Client: Which surface of the target does this binder cover?

Consultant: The target is a putative acetyltransferase from Pseudomonadota. The binder, a 68-residue minibinder, lies across a leucine-rich helix, the proline-containing loop after it, and a neighbouring patch of strands and loops. All structures and binding outcomes here are computed, not measured.

Client: These are the sequences.

Target: MIRPLRHDDTEAVTALWLLSTTLAHPFISPAYWQESLPMLRDDCLPQSWSRTDEQHGVLTGFICVSRESYISALFISPLYHRQGIGNRLMAHAKRQFPMLMLEVYQLNRAARRFYRREGFRLIGRYRNEETGHLVLILQWRQRPA

Starting binder: MEPLIRIVRRIDGERRPIAEVRREGDRVRIGQLNRRGEFVERAIPASDPVARALLALADEFDVELEAN

Computed backbone of the complex, before any changes:
Amino acid sequence: MIRPLRHDDTEAVTALWLLSTTLAHPFISPAYWQESLPMLRDDCLPQSWSRTDEQHGVLTGFICVSRESYISALFISPLYHRQGIGNRLMAHAKRQFPMLMLEVYQLNRAARRFYRREGFRLIGRYRNEETGHLVLILQWRQRPA
Amino acid sequence: MEPLIRIVRRIDGERRPIAEVRREGDRVRIGQLNRRGEFVERAIPASDPVARALLALADEFDVELEAN
């Protein structure tokens, strides 16, 4: 069931995020993500439009979209891959925002394949100074009726 | 057995796991907290692509993270 994130979801979201992002980014030290956690918890989550998928009390995935229409987080629990959760969360975001942008590491091939299937296109790139890796900027726009 | 991946948080002065990955023979067990604070676990075959990725991560790094 997809629903808005609540304050009492923070611990579960943190665990899901740390596990999922470290798995998705084997080319970046897990410690980097641990150090980034306050940004997720204290900045991203409180200030974003957000939805979670919950199954039997477990948060199986979540999405956050900033006011600038950036997907700041989209993560699925490794326990629940290949169940279409990412597609469903993305569909919710696409109904709320006529345009979405995101950043994805070049080396995160699985995420890039997912976003390509979701209709995102490459619009820019840069090197992240902290990690030393290339980051792609992708955009999706709602098609005119 | 010692977990391969641990994510912990300090709760009431104790470091408690909020997500763990363990290898149990030919299966990999993944656990995470639910919304009620209960630890929910599933086991998948070690041959599963997700399991292989988790095992590779644990082999590359000493993965114990704090979510504070």

With that binder as the baseline, what does Q32V/E66T do?

Consultant: Binder Gln32, on strand 3, lies against the target's Val58 and Leu79 and hydrogen-bonds to Ser77 and the Leu59 backbone. Glu66, on strand 5, makes a backbone hydrogen bond to target Gln34. The variant ranks lower and cannot be placed reliably on the target. Valine lacks glutamine's hydrogen-bonding amide, which may matter, but either mutation could be responsible.

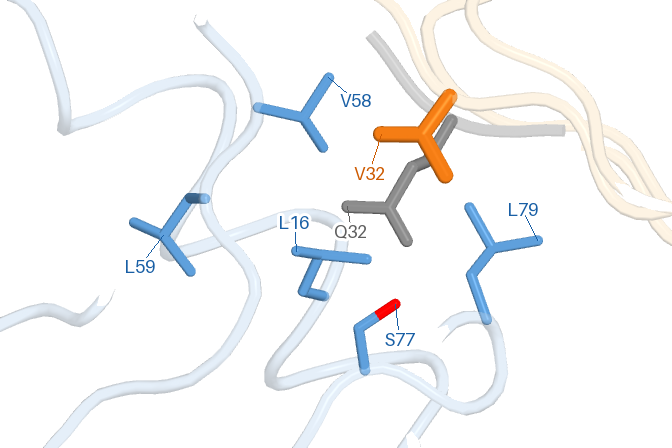
Q32V near target Val58, Leu59, Ser77 and Leu79, with the old side chain gray, the new one orange and target residues blue. The close-ups each come from a single predicted structure, whose polar contacts are dashed; the text goes by what most predictions agree on, which may be fewer bonds.

Client: And F61W?

Consultant: Phe61, in the loop after the binder's helix, rests on the target's Ser29 and Pro30. Tryptophan is predicted to improve binding greatly and joins the baseline. It keeps both contacts, reaches target Ile28 and hydrogen-bonds to the Pro26 backbone, which binder Leu57 now approaches closely enough to touch the residue. The indole probably suits this loop because it offers a broader face and an NH for a backbone carbonyl.

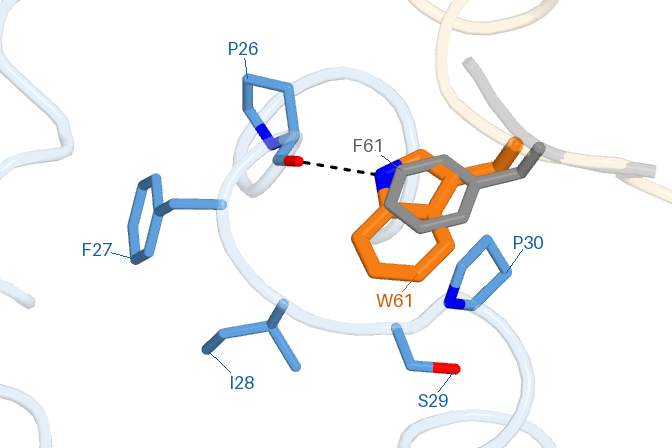
F61W beside the target loop from Pro26 to Pro30.

Client: What happens with A67L?

Consultant: Ala67, on binder strand 5, only grazes the target's Thr14, Leu18 and Leu37. Leucine ranks far lower. It presses against target Thr14 and Ala15, while binder Ile18 and Leu33 lose touch with target Glu11. There may be too little room here, so that extra bulk disturbs how the sheet sits.

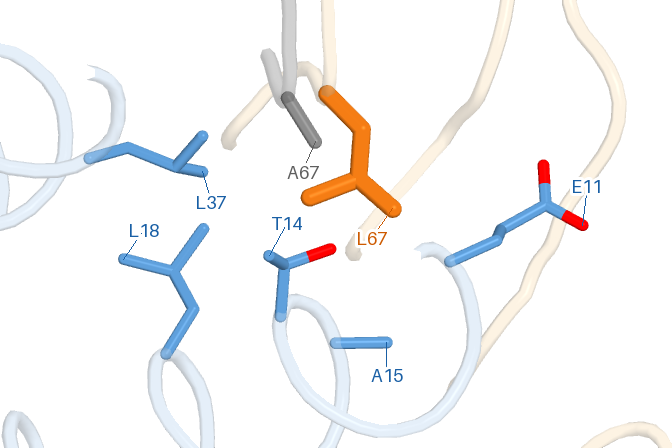
A67L with target Glu11, Thr14, Ala15, Leu18 and Leu37.

Client: How does L54V fare?

Consultant: Leu54, in the binder's helix, meets target Leu23. This mutation is predicted to impair binding. Valine still reaches Leu23, as binder Leu57 now does too, though the same Glu11 contacts disappear. Being shorter and branched near the backbone, valine may fill the space less well and is less comfortable in a helix.

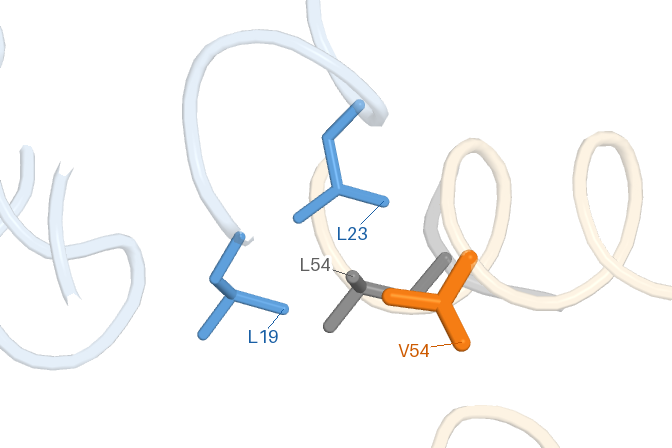
L54V facing target Leu19 and Leu23.

Client: What about I7D/L57R?

Consultant: Ile7, on binder strand 1, sits against the target's Leu18 and Leu19, and Leu57, in the helix, against its Thr22 and Pro26. The pair ranks much lower, and the binder shifts. Asp7 hardly reaches target Ala15 and Leu18, while Arg57 hydrogen-bonds to the Thr22 and Ile28 backbones and touches Pro30. Binder Gln32 loses both hydrogen bonds. Putting charges into a largely nonpolar patch is the likely cost, though their shares can't be separated.

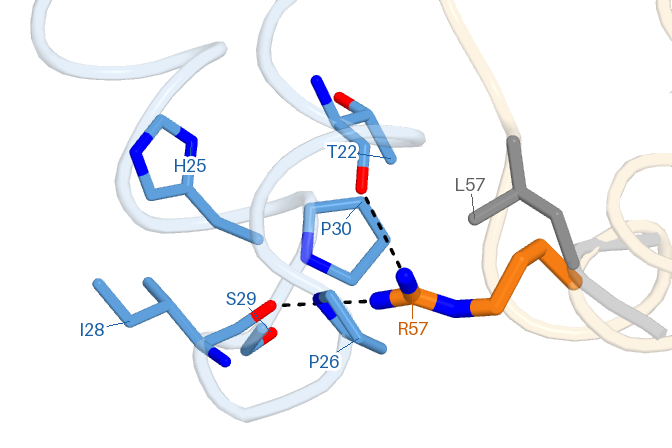
L57R near target Thr22, Pro26, Ile28 and Pro30, with the old binder laid onto the new pose.

Client: And I7M/E60R?

Consultant: Ile7 has those contacts with target Leu18 and Leu19, while Glu60, in the binder's helix, just brushes target Pro26. This variant ranks higher and becomes the baseline. Met7 keeps both leucines and adds target Thr22, and Arg60 hydrogen-bonds to the Pro26 backbone, although binder Gln32 loses its bond to target Leu59. Methionine's reach or arginine's ability to donate to a carbonyl could each explain the gain.

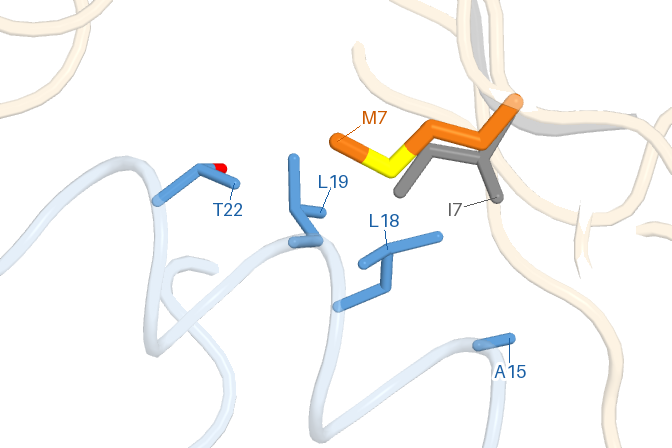
I7M with target Ala15, Leu18, Leu19 and Thr22.

Client: What does I30Q/A53Y do?

Consultant: Ile30, on binder strand 3, leans on target Leu79, and Ala53, in the helix, is only just within reach of target Leu23. Together the mutations are predicted to impair binding severely. Gln30 hydrogen-bonds to the target's Ser77 and Leu79 backbone, and Tyr53 to its Leu23 backbone. However, binder Met7 and Leu57 both leave target Thr22. The new bonds may not repay the disturbed packing, and neither mutation can be singled out.

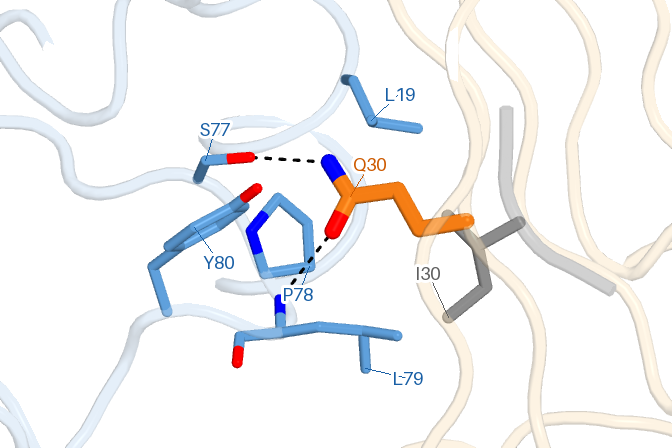
I30Q beside target Leu19, Ser77, Pro78 and Leu79.

Client: How about R42I/A67Y?

Consultant: Arg42, on binder strand 4, lies along target Leu79 and hydrogen-bonds to its backbone. Ala67 skims the target's Thr14 and Leu37. The variant ranks far lower, with no dependable binding arrangement. Isoleucine cannot make that side-chain bond, and tyrosine is even larger than the leucine at 67, so either could be at fault.

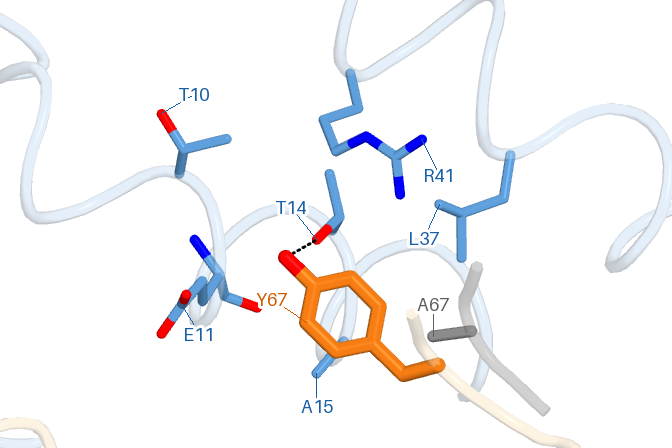
A67Y among target Glu11, Thr14, Ala15, Leu37 and Arg41.

Client: And E66N/A67H?

Consultant: Binder Glu66 bonds through its backbone to target Gln34, next to the lightly engaged Ala67. Predicted binding is much impaired. Asn66 keeps that bond and adds another to Gln34, while His67 hydrogen-bonds to target Thr14 and the Glu11 and Ala15 backbones. Elsewhere, binder Gln32 lets go of target Ser77, and binder Met7 of target Thr22. Crowding at 67 would fit all three replacements there, though only leucine appears alone.

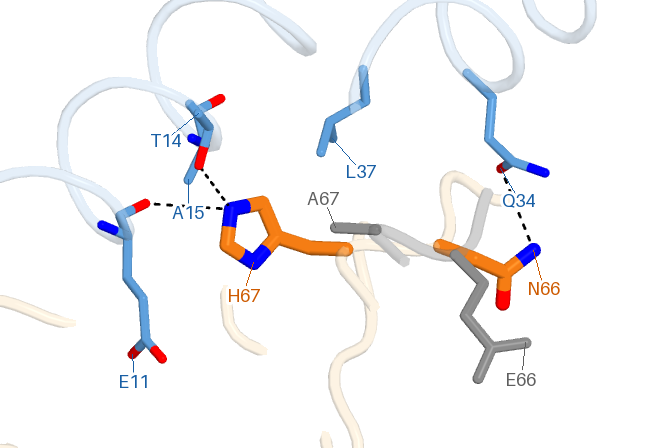
E66N/A67H with target Glu11, Thr14, Ala15, Gln34 and Leu37.

Client: What if M7I restores the original residue?

Consultant: Binder Met7 spans the target's Leu18, Leu19 and Thr22. The variant ranks about the same, and the baseline keeps methionine. Isoleucine holds both leucines without Thr22, and binder Gln32 regains its bond to target Leu59. Either hydrophobic side chain seems adequate, which points to E60R as the main source of the earlier gain.

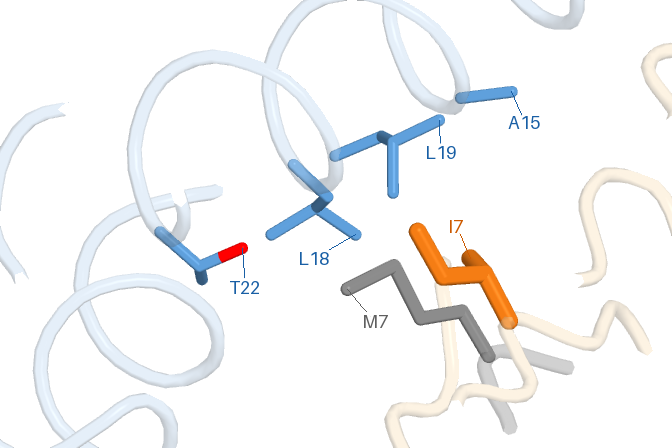
M7I beside target Ala15, Leu18, Leu19 and Thr22.

Client: What comes of R35E?

Consultant: Arg35, in a binder loop, forms salt bridges with the target's Asp8, Asp9 and Glu54 and a backbone hydrogen bond with Gly57, but also lies near its Arg3 and Arg6. Glutamate ranks lower. It pairs with those two arginines, but now faces like charges at Asp9 and Glu54, and the backbone bond is gone. This mixed patch apparently accommodates a positive residue better.

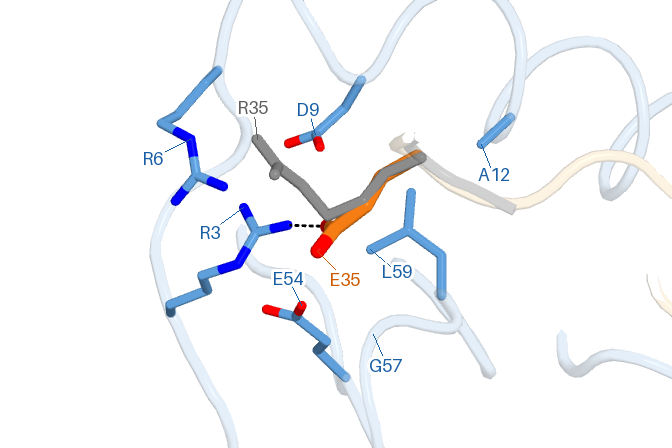
R35E among target Arg3, Arg6, Asp9, Glu54 and Gly57.

Client: And I30V?

Consultant: Binder Ile30 contacts target Leu79. Predicted binding is essentially unchanged, so the baseline stands. Valine preserves that contact, suggesting that isoleucine's extra carbon contributes little.

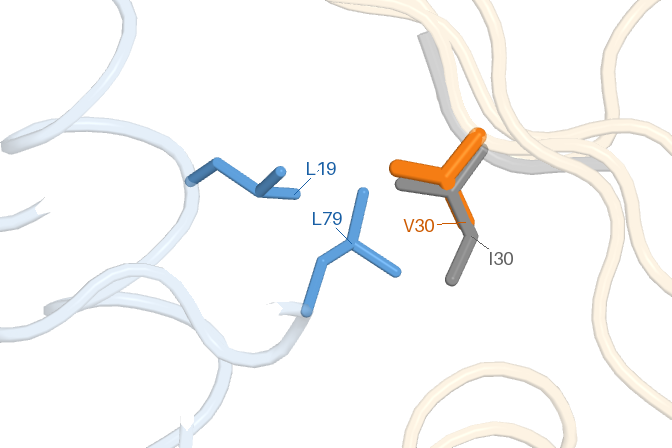
I30V with target Leu19 and Leu79.

Client: What does L57A do?

Consultant: Leu57, in the binder's helix, bridges the target's Thr22 and Pro26. Alanine ranks far lower and yields no trustworthy placement of the binder. A methyl group probably leaves a gap where leucine covers the junction of the target's helix and loop. That also makes L57R a plausible contributor to the drop with I7D/L57R.

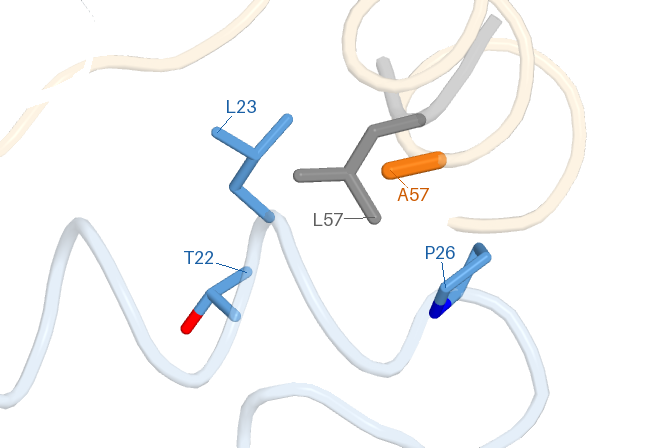
L57A facing target Thr22, Leu23 and Pro26.

Client: How does A19M/L65F turn out?

Consultant: Ala19, on binder strand 2, touches target Leu19. Leu65, on strand 5, nestles among the target's Leu18, Pro30 and Gln34. The combination is predicted to impair binding. Met19 finds no new partner, Phe65 trades Gln34 for Thr22, and binder Met7 moves from target Leu19 and Thr22 to Ala15. One or both larger side chains may be crowding Met7 out.

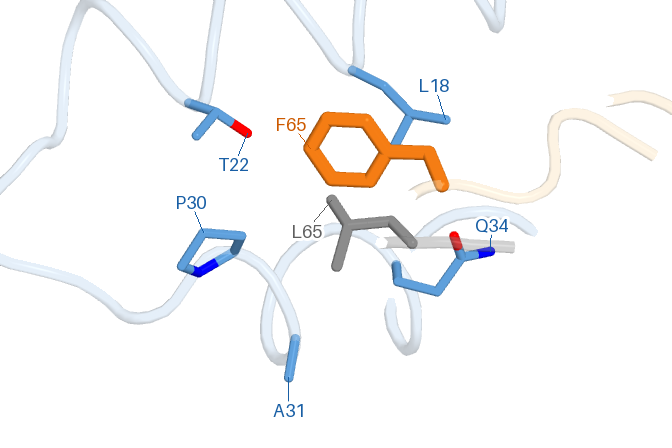
L65F with target Leu18, Thr22, Pro30 and Gln34.

Client: And R9K/R42K?

Consultant: Arg9, on binder strand 1, rests against target Glu11 and forms a salt bridge with it. Arg42 touches target Leu79 and bonds to its backbone. The variant ranks higher, and both lysines enter the baseline. Lys9 keeps the salt bridge, and Lys42 keeps both interactions with Leu79, while binder Leu65 loses target Leu18. The contacts don't explain the gain or show which lysine provides it.

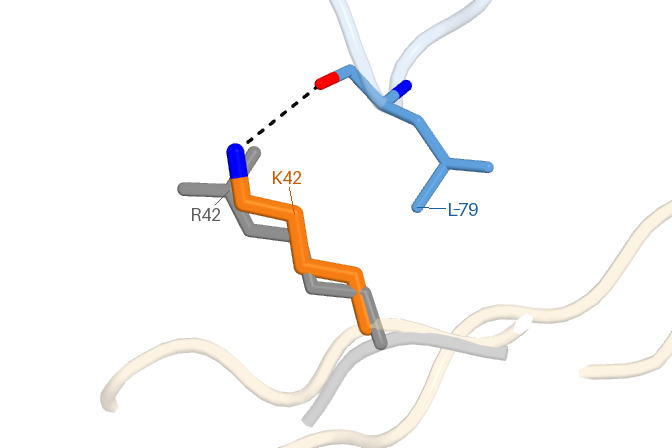
R42K beside target Leu79.

Client: What about L54W?

Consultant: Binder Leu54 still lies against target Leu23. Tryptophan is predicted to impair binding sharply. It spreads over the target's Leu19, Leu23 and Pro78, but binder Ala19 loses Leu19 and binder Val50 loses Pro78. The ring seems to displace its neighbours. With valine also ranking lower, leucine looks well matched to this space.

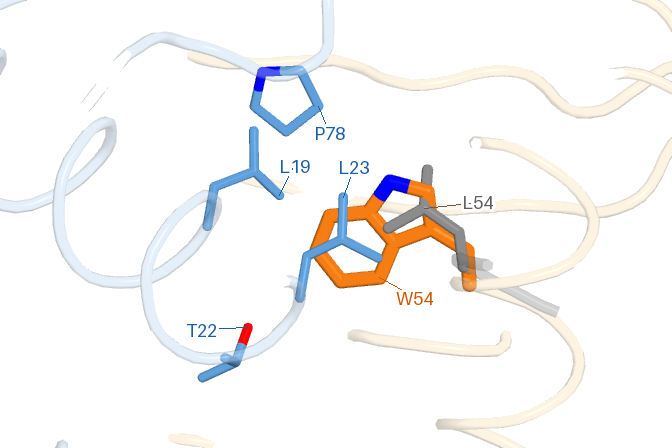
L54W among target Leu19, Thr22, Leu23 and Pro78.

Client: Which design is best overall?

Consultant: The one carrying I7M/R9K/R42K/E60R/F61W. It ranks far higher than the start, and its interface is predicted with confidence.

Final binder: MEPLIRMVKRIDGERRPIAEVRREGDRVRIGQLNRRGEFVEKAIPASDPVARALLALADRWDVELEAN

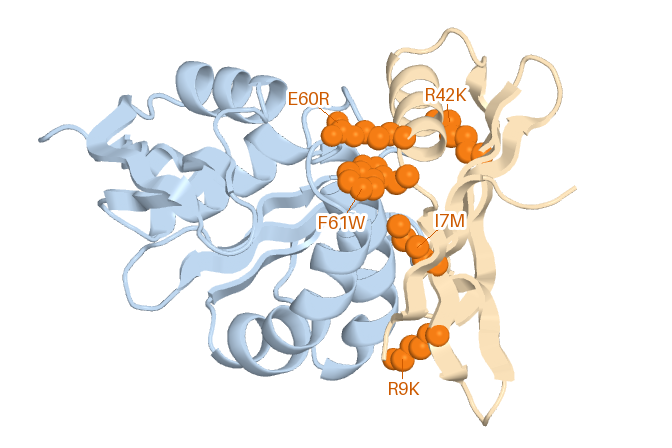
The whole final complex, with the target pale blue, the binder pale orange and side chains that differ from the start as orange spheres.

Client: So what does this target want from a binder?

Consultant: The predictions favor nonpolar side chains of moderate size along the target's Leu18, Leu19, Thr22 and Leu23: methionine or isoleucine at binder position 7, and leucine at 54 and 57. At the target's Pro26 to Pro30 loop, they favor tryptophan at 61 and probably arginine at 60, both donating hydrogen bonds to the backbone.

Around target Ser77 and Leu79, isoleucine or valine serves at binder position 30, and the best design keeps glutamine at 32 and lysine at 42 for hydrogen bonding, though neither is examined alone. Positive residues at binder positions 9 and 35 meet the target's acidic side chains, with lysine at 9 and arginine at 35.

The predictions argue against enlarging binder Ala67, shrinking Leu57, resizing Leu54 or reversing the charge at 35, and less directly against charges in the nonpolar patch. Extra contacts at one position often come with a lower rank when neighbouring residues lose theirs.